Q: How can a small binder cover a greasy site while satisfying the charges around it? That is the problem posed by this peroxidase from leotiomyceta, whose sequence here may be a single domain.

Target: MRYEAEGGDPSNAGLQYGRAFLEPVKEKHPWITYSDLWTLAGVVAIKELGGPEVDWKPGRTDLVDDSKVPPRGRLPDGAQGADHLRFIFNRMGFNDQEIVALAGGHNLGRCHTDRSGFEGPWVNNPTRFSNQFFKLLLQLKWTPRKLANGMSQFVYEDPDAEEGDELLMMLPTDVALKTDPSFRQWVERYAEDKDLFFDHFAKAFAKLVELGIRRDEKDAILNTDNVKGGYISAPKKSNTPTGPPKKPKAPRARL

Starting 63-residue minibinder: MDDIDIDDFLDFIMFMFSDGSFGSFGSYSSSSSPSPSEFEKVVKDLEDPLKDLLEYDRENYFR

Co-folded model of the target and the binder:
Amino acid sequence: MRYEAEGGDPSNAGLQYGRAFLEPVKEKHPWITYSDLWTLAGVVAIKELGGPEVDWKPGRTDLVDDSKVPPRGRLPDGAQGADHLRFIFNRMGFNDQEIVALAGGHNLGRCHTDRSGFEGPWVNNPTRFSNQFFKLLLQLKWTPRKLANGMSQFVYEDPDAEEGDELLMMLPTDVALKTDPSFRQWVERYAEDKDLFFDHFAKAFAKLVELGIRRDEKDAILNTDNVKGGYISAPKKSNTPTGPPKKPKAPRARL
Amino acid sequence: MDDIDIDDFLDFIMFMFSDGSFGSFGSYSSSSSPSPSEFEKVVKDLEDPLKDLLEYDRENYFR
């Protein structure tokens, strides 16, 4: 079960770090909308971390009416299985191939117990975009592990790990990609063909950042249900609740 | 940039992989939209801090 604590919105977990990173850029370029800035930052980050170039088009305007914000609970729950992944992603228009491709985003980063409730990185080099997630999912033995907070995940019991070393992990939803026959064919193909994975991820991520948008043949956005008046950047609120970002973690030497 | 490391930024990116609502903000685009060269400047201003975060991570966490 994902974190649902009062005062914390699971759909907002981690957004404070993105805002703190992006606000200096927004201040230097006040003309860009937050919607365009955030999606562009994702595309730029993928490339800078060694991933594919993702097609990106401008024109998103910021919502000024909070009543149009989607309901909470639409994010994937990492503790679930294949049926849940399809329930969430099919509603967004993603098929099995695209679901598996997007899961390849787990080549980057790690879980934190105080955020998602899970713990650890998926891959050995979580700052480099690769296809290693799929290779490790297939190649390693993933053993169930109950965390101190009561949540369960999978870990690789590395025989060479020393006390204090981080263990690689997989979510229950990640393991479901290996066990489901339809998902598994894509896991296998992406493990064997990095270029195919990069192509499919780039297309799926481009689609993700375009959800709810229709464009004409000149890329002008056609659907204006939530916004009037053209390209509008929301004003910065002077008392934004994001305060100073958390200090860097006390580093643990790695390598 | 205030005390954000690459791991904190990657949490934001992973959130974006999970949440299609970023693309559902909807909008209207017109011929008065900013030029491609203005967006290229934003790209550079995103790239440079990310490179700095990666260099810091390599110098302080690759041991």

A: The binder offers two helices joined by a long loop, with hydrophobic side chains facing the site and aspartates meeting basic residues. Every effect on binding described here rests on a calculated assessment of computed structures, not on an experiment. Each variant is compared with the parent sequence, the best design so far. Mutated residues are always the binder's.

Q: What does Gly26→Ala + Lys41→Glu + Leu50→Val do?

A: Gly26 in the loop and Lys41 in the second helix only graze the target, while Leu50 rests on target Phe21 and Ala45. The variant ranks worse. Val50 keeps target Phe21 but trades Ala45 for Glu48, so the shorter side chain may cover the hydrophobic surface less well.

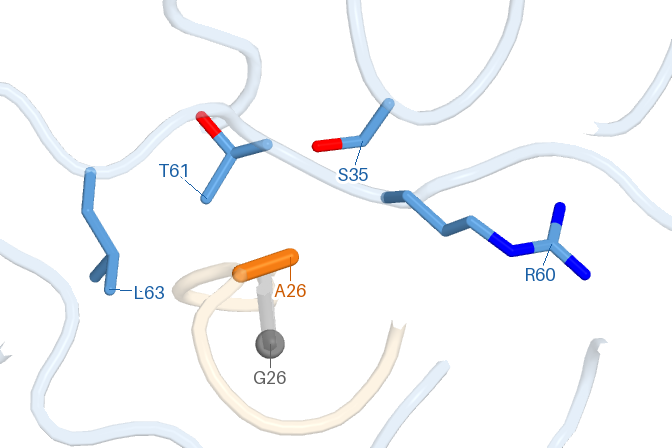
Gly26→Ala, with the old residue gray, the new one orange, and target Ser35, Arg60, Thr61 and Leu63 blue. Throughout, dashed lines are the polar contacts of just the one model drawn; a bond that most other predictions lack is treated as absent in the text.

Q: And Tyr28→Gly + Pro36→Glu?

A: Loop residue Tyr28 lies against target Gly230, and Pro36, in the second helix, has no lasting partner. The pair is predicted to be neutral, so the parent sequence stays. Neither new residue holds a contact, suggesting that the tyrosine contributes little.

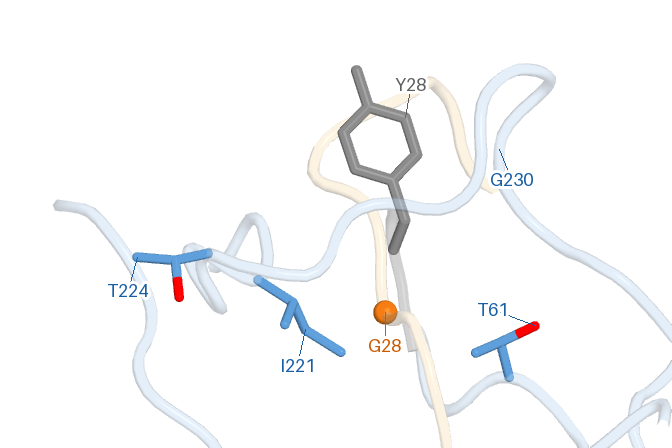
Tyr28→Gly, with target Thr61, Ile221, Thr224 and Gly230.

Q: What about Asp5→Thr + Phe15→Ala + Ser29→Gly + Leu46→Ile?

A: Asp5 and Ser29 only brush the target. Phe15, in the first helix, touches target Leu15 and Leu75; Leu46, in the second, sits among target Val25, Leu37, Leu40, Ala41 and Val44. The modelled interface improves, and this becomes the parent sequence. Ile46 keeps those neighbours and adds target Leu22, Ala15 retains target Leu15, and Thr5 meets target Pro248. Isoleucine's branching may suit the patch, though no mutation can be credited alone.

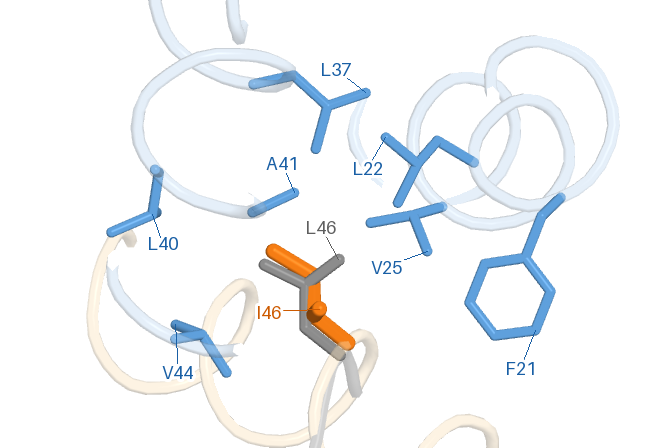
Leu46→Ile, with target Leu22, Val25, Leu37, Leu40 and Val44.

Q: How does Phe39→Leu + Lys41→Arg + Leu50→Tyr fare?

A: In the second helix, Phe39 nestles against target Trp31, Ile32, Trp56 and Pro58, Lys41 skims target His29, and Leu50 now touches target Ala45 and Glu48. The predicted effect is strongly negative. Leu39 loses target Trp31 and Ile32, while Tyr50 hydrogen-bonds to the backbone of target Ala41. That bond may not repay losing a ring among tryptophans and burying a hydroxyl.

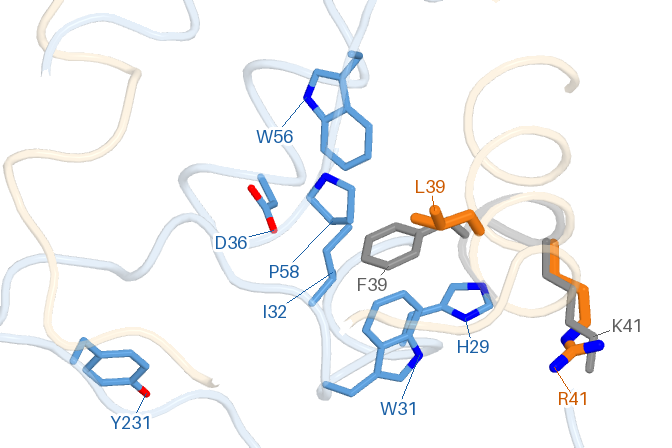
Phe39→Leu + Lys41→Arg, with target His29, Trp31, Ile32, Trp56 and Pro58.

Q: What happens with Met16→Tyr + Gly20→Asn?

A: Met16 reaches from the first helix to target Trp38, Thr39, Gly42 and Phe205; Gly20, in the loop, hovers near target Met92, Leu208 and Leu211. The modelled interface deteriorates. Tyr16 loses target Gly42 and Phe205, and Asn20 makes only glancing contact. A rigid ring probably fits less well than flexible methionine, and an amide offers hydrophobic neighbours little.

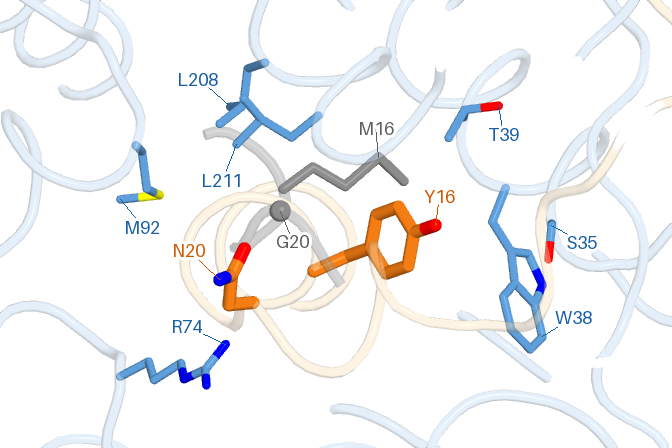
Met16→Tyr + Gly20→Asn, with target Trp38, Thr39, Met92, Leu208 and Leu211.

Q: And Ser18→Pro + Ile46→Phe?

A: Ser18 ends the first helix against target Pro76, and Ile46 fills its aliphatic patch. This variant ranks far worse. Pro18 keeps its partner, but Phe46 gives up target Val25, Leu37 and Leu40 while gaining Phe21. The ring may be too bulky, and proline, lacking a backbone NH, may disturb the helix.

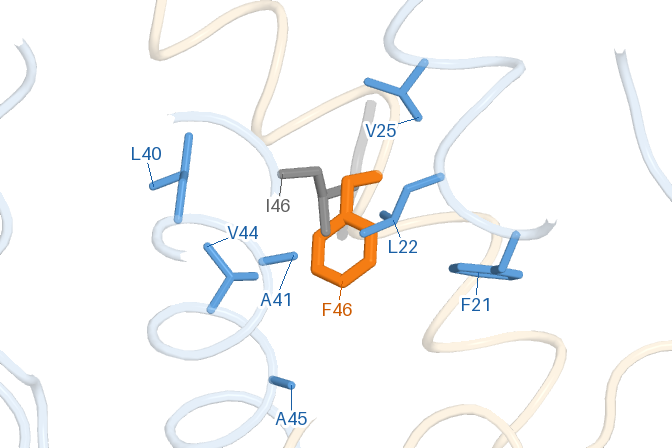
Ile46→Phe, with target Phe21, Leu22, Val25, Leu40 and Val44.

Q: What comes of Ile6→Glu + Leu10→Val + Glu38→Phe + Asp52→Asn?

A: In the first helix, Ile6 touches target Thr127, and Leu10 covers target Leu108, Gly109 and Thr127. In the second, Glu38 leans on target Trp31 and Asp52 is free. The combination is predicted to be severely damaging. Val10 no longer reaches target Thr127, the binder shifts, and its Asp7 loses target Arg110 and a hydrogen bond to target His112. Less hydrophobic bulk may unseat the first helix.

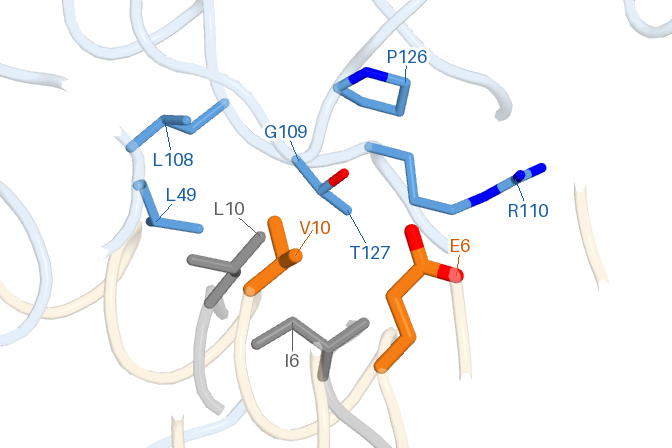
Leu10→Val + Ile6→Glu, with target Leu108, Gly109, Arg110 and Thr127.

Q: How about Ile6→Lys + Lys51→Glu + Asn60→Asp?

A: Ile6 contacts target Thr127, Lys51 lies against target Glu48, and Asn60 has no steady partner. The modelled interface deteriorates sharply. Lys6 keeps its contact, but Glu51 puts a negative charge beside target Glu48, and the binder moves, again losing its bond to target His112. Repulsion is a plausible cause, as is charge at position 6.

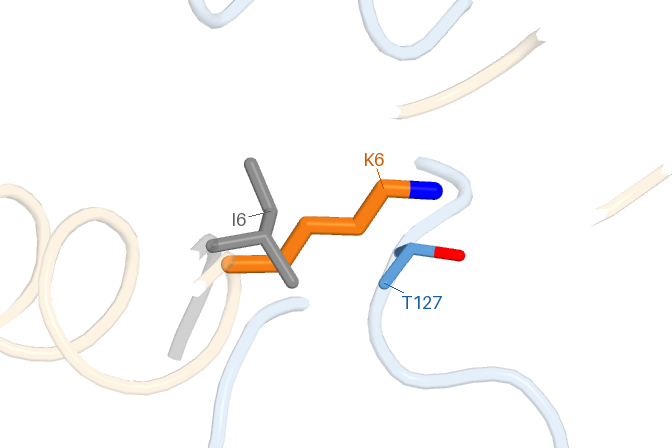
Ile6→Lys, with target Thr127.

Q: What does Phe17→His + Phe25→Val + Val43→Thr + Leu50→Phe do?

A: Phe17, in the first helix, sits among target Ile46, Gly105, Phe201 and Phe205. Phe25 touches target Leu63, Val43 meets target Leu40 and Val44, and Leu50 meets target Ala45 and Glu48. The set is predicted to be deleterious. In a shifted pose, His17 touches only target Phe205 and Leu208, and Thr43 loosens its hold. Polarity at these greasy spots probably outweighs Phe50's wider reach and Val25's backbone hydrogen bond to target Thr61.

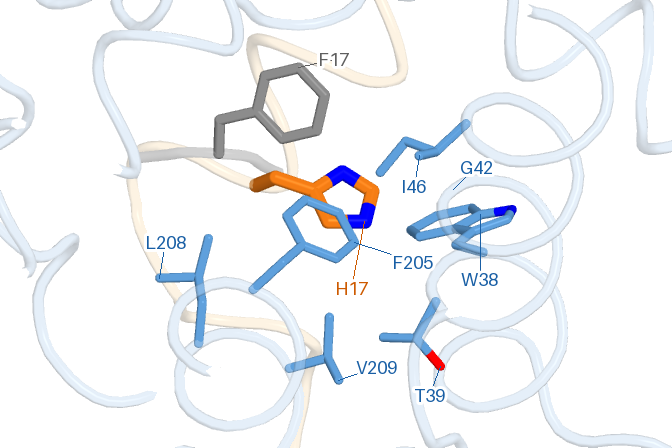
Phe17→His, with target Trp38, Ile46, Phe205 and Leu208.

Q: And Pro49→Arg + Asn60→Tyr?

A: In the second helix, Pro49 rests on target Phe21, while Asn60 is unengaged. These mutations are predicted to be tolerated without gain, and are not kept. Arg49 adds target Pro24 and a hydrogen bond to the backbone of target Phe21, while binder Ile46 loses target Leu22. The changes may cancel.

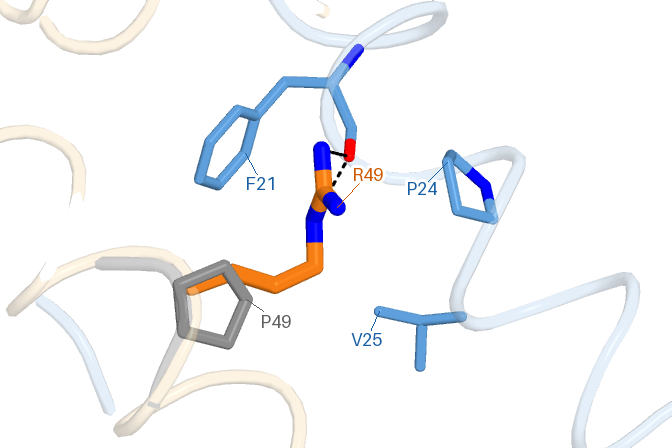
Pro49→Arg, with target Phe21, Pro24 and Val25.

Q: What about Leu10→Glu + Phe17→Val?

A: Leu10 covers the target loop at Leu108 and Gly109, and Phe17 occupies the pocket by target Phe201 and Phe205. The variant ranks worse. Glu10 holds no contact, and Val17 merely grazes target Leu208. Together with the histidine variant, this suggests that position 17 needs both size and hydrophobicity, although neither isolates it.

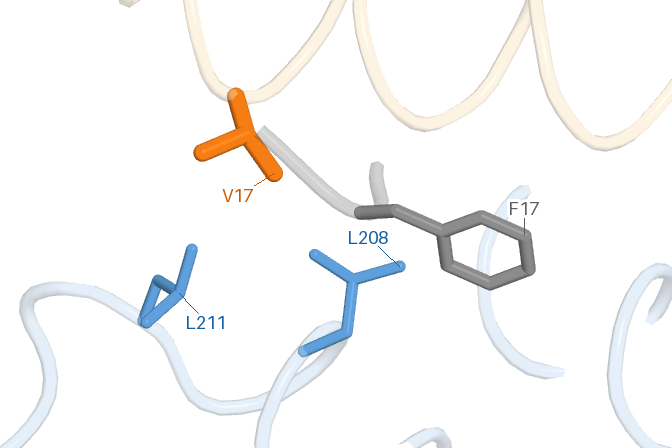
Phe17→Val, with the old binder overlaid on the new pose, beside target Leu208 and Leu211.

Q: How does Asp3→Leu + Asp7→Leu + Ile46→Val + Leu53→Val fare?

A: Asp3 touches target Lys246, Asp7 engages target Arg110 and His112, Ile46 spans its patch, and Leu53 rests on target Phe21. The predicted effect is large and negative. The binder repositions, with Leu3 and Leu7 against target Thr127. Val46 loses target Leu22, Leu37 and Leu40, and Val53 disengages. Leucine cannot replace aspartate's hydrogen bond, and both valines seem too short.

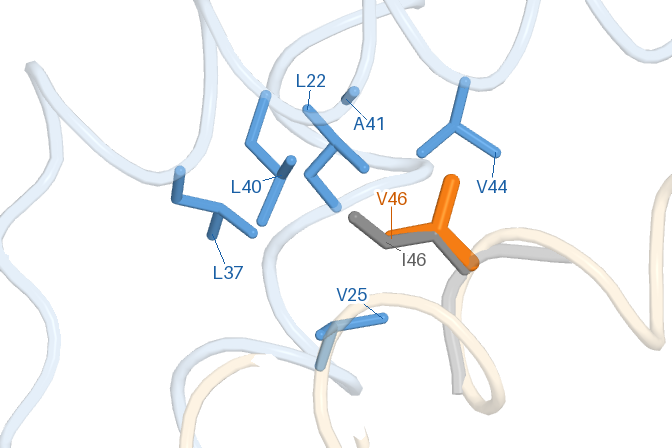
Ile46→Val, with target Leu22, Val25, Leu37, Leu40 and Val44.

Q: What happens with Asp3→Gly + Ser27→Gly + Ile46→Leu + Asn60→Asp?

A: Asp3 meets target Lys246, loop residue Ser27 meets target Thr61 and Val227, Ile46 has its aliphatic neighbours, and Asn60 is free. The modelled interface deteriorates. Both glycines lose contact, Leu46 misses target Leu22, and the pose changes. This fits a preference for isoleucine, but floppier loops could also be responsible.

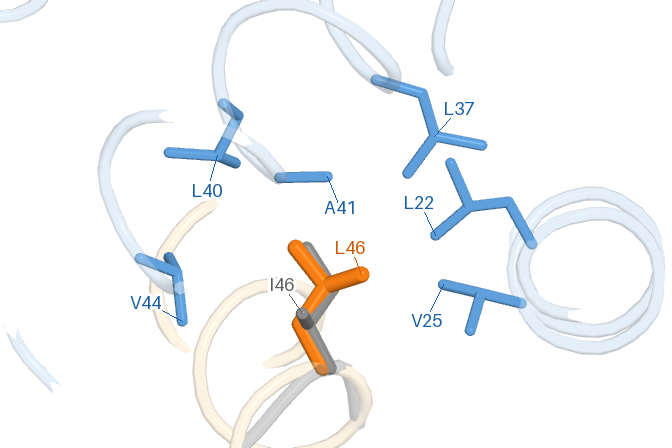
Ile46→Leu, with target Leu22, Val25, Leu37, Leu40 and Val44.

Q: And Met14→Gln + Gly20→Pro + Ser30→Asn?

A: Met14, in the first helix, touches target Leu108, Gly109 and Trp122; Gly20 makes only faint contact, and Ser30 nothing steady. The variant is predicted to be beneficial and becomes the parent sequence. Gln14 lies against target His106 and Trp122 and hydrogen-bonds to the backbone of target Leu108. Pro20 settles onto target Met92, Leu208 and Leu211. Unlike asparagine, proline offers a nonpolar ring and may stiffen the loop, though its share of the gain is unknown.

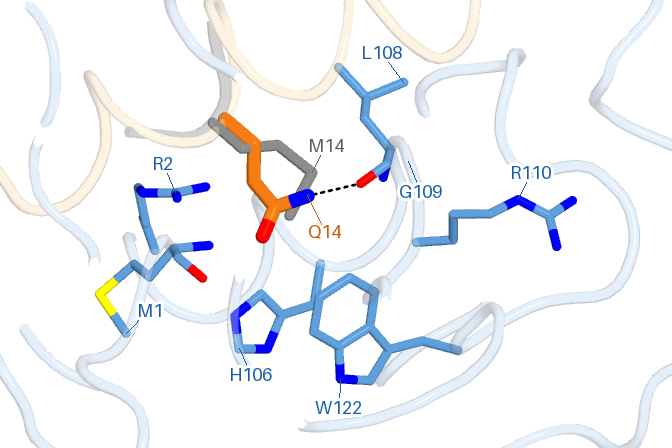
Met14→Gln, with target His106, Leu108, Gly109 and Trp122.

Q: What does Pro34→Ala + Lys51→Arg do?

A: Pro34, in the loop, touches target Trp31, and Lys51 touches target Glu48. This variant ranks better and is kept. Ala34 retains its partner, Arg51 forms a salt bridge with target Glu48, and in a shifted pose binder Gln14 hydrogen-bonds to the backbone of target Met1. Charge pairing probably helps, consistent with the Glu51 variant, but the loop change may contribute.

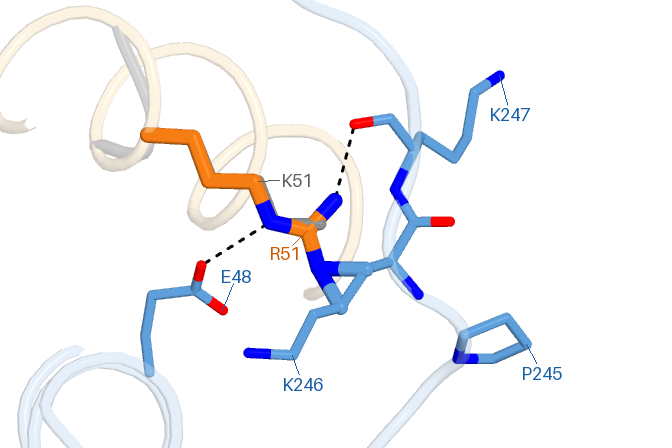
Lys51→Arg, with target Glu48, Pro245, Lys246 and Lys247.

Q: Which design is best overall?

A: That one, which ranks far better than the start and has a confidently predicted interface. It carries Asp5→Thr + Met14→Gln + Phe15→Ala + Gly20→Pro + Ser29→Gly + Ser30→Asn + Pro34→Ala + Leu46→Ile + Lys51→Arg.

Final sequence: MDDITIDDFLDFIQAMFSDPSFGSFGSYGNSSSASPSEFEKVVKDIEDPLRDLLEYDRENYFR

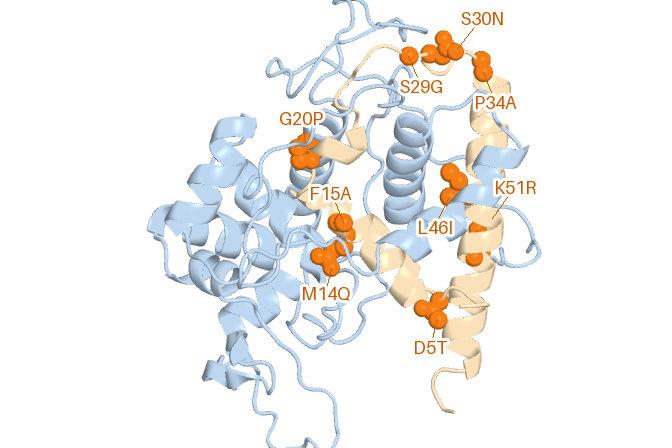
The final complex, with the target pale blue, the binder pale orange, and side chains that differ from the start as orange spheres.

Q: So what does this target want from a binder?

A: Because the mutations come in groups, each preference is an inference. In the binder's first helix, the predictions favor hydrophobic Ile6 and Leu10, flexible Met16, and a large nonpolar ring at 17 against target Phe201 and Phe205. In the second, they favor aromatic Phe39 among the target's tryptophans, nonpolar Val43, Ile46 in the aliphatic patch, and leucines at 50 and 53. Between the helices, proline suits position 20.

Polar groups are favored where they have partners: binder Asp7 with target His112, binder Gln14 with the target backbone, and binder Arg51 with target Glu48. The predictions argue against shrinking the hydrophobic anchors or making them polar, putting rings at 16 or 46, and placing an acid at 51.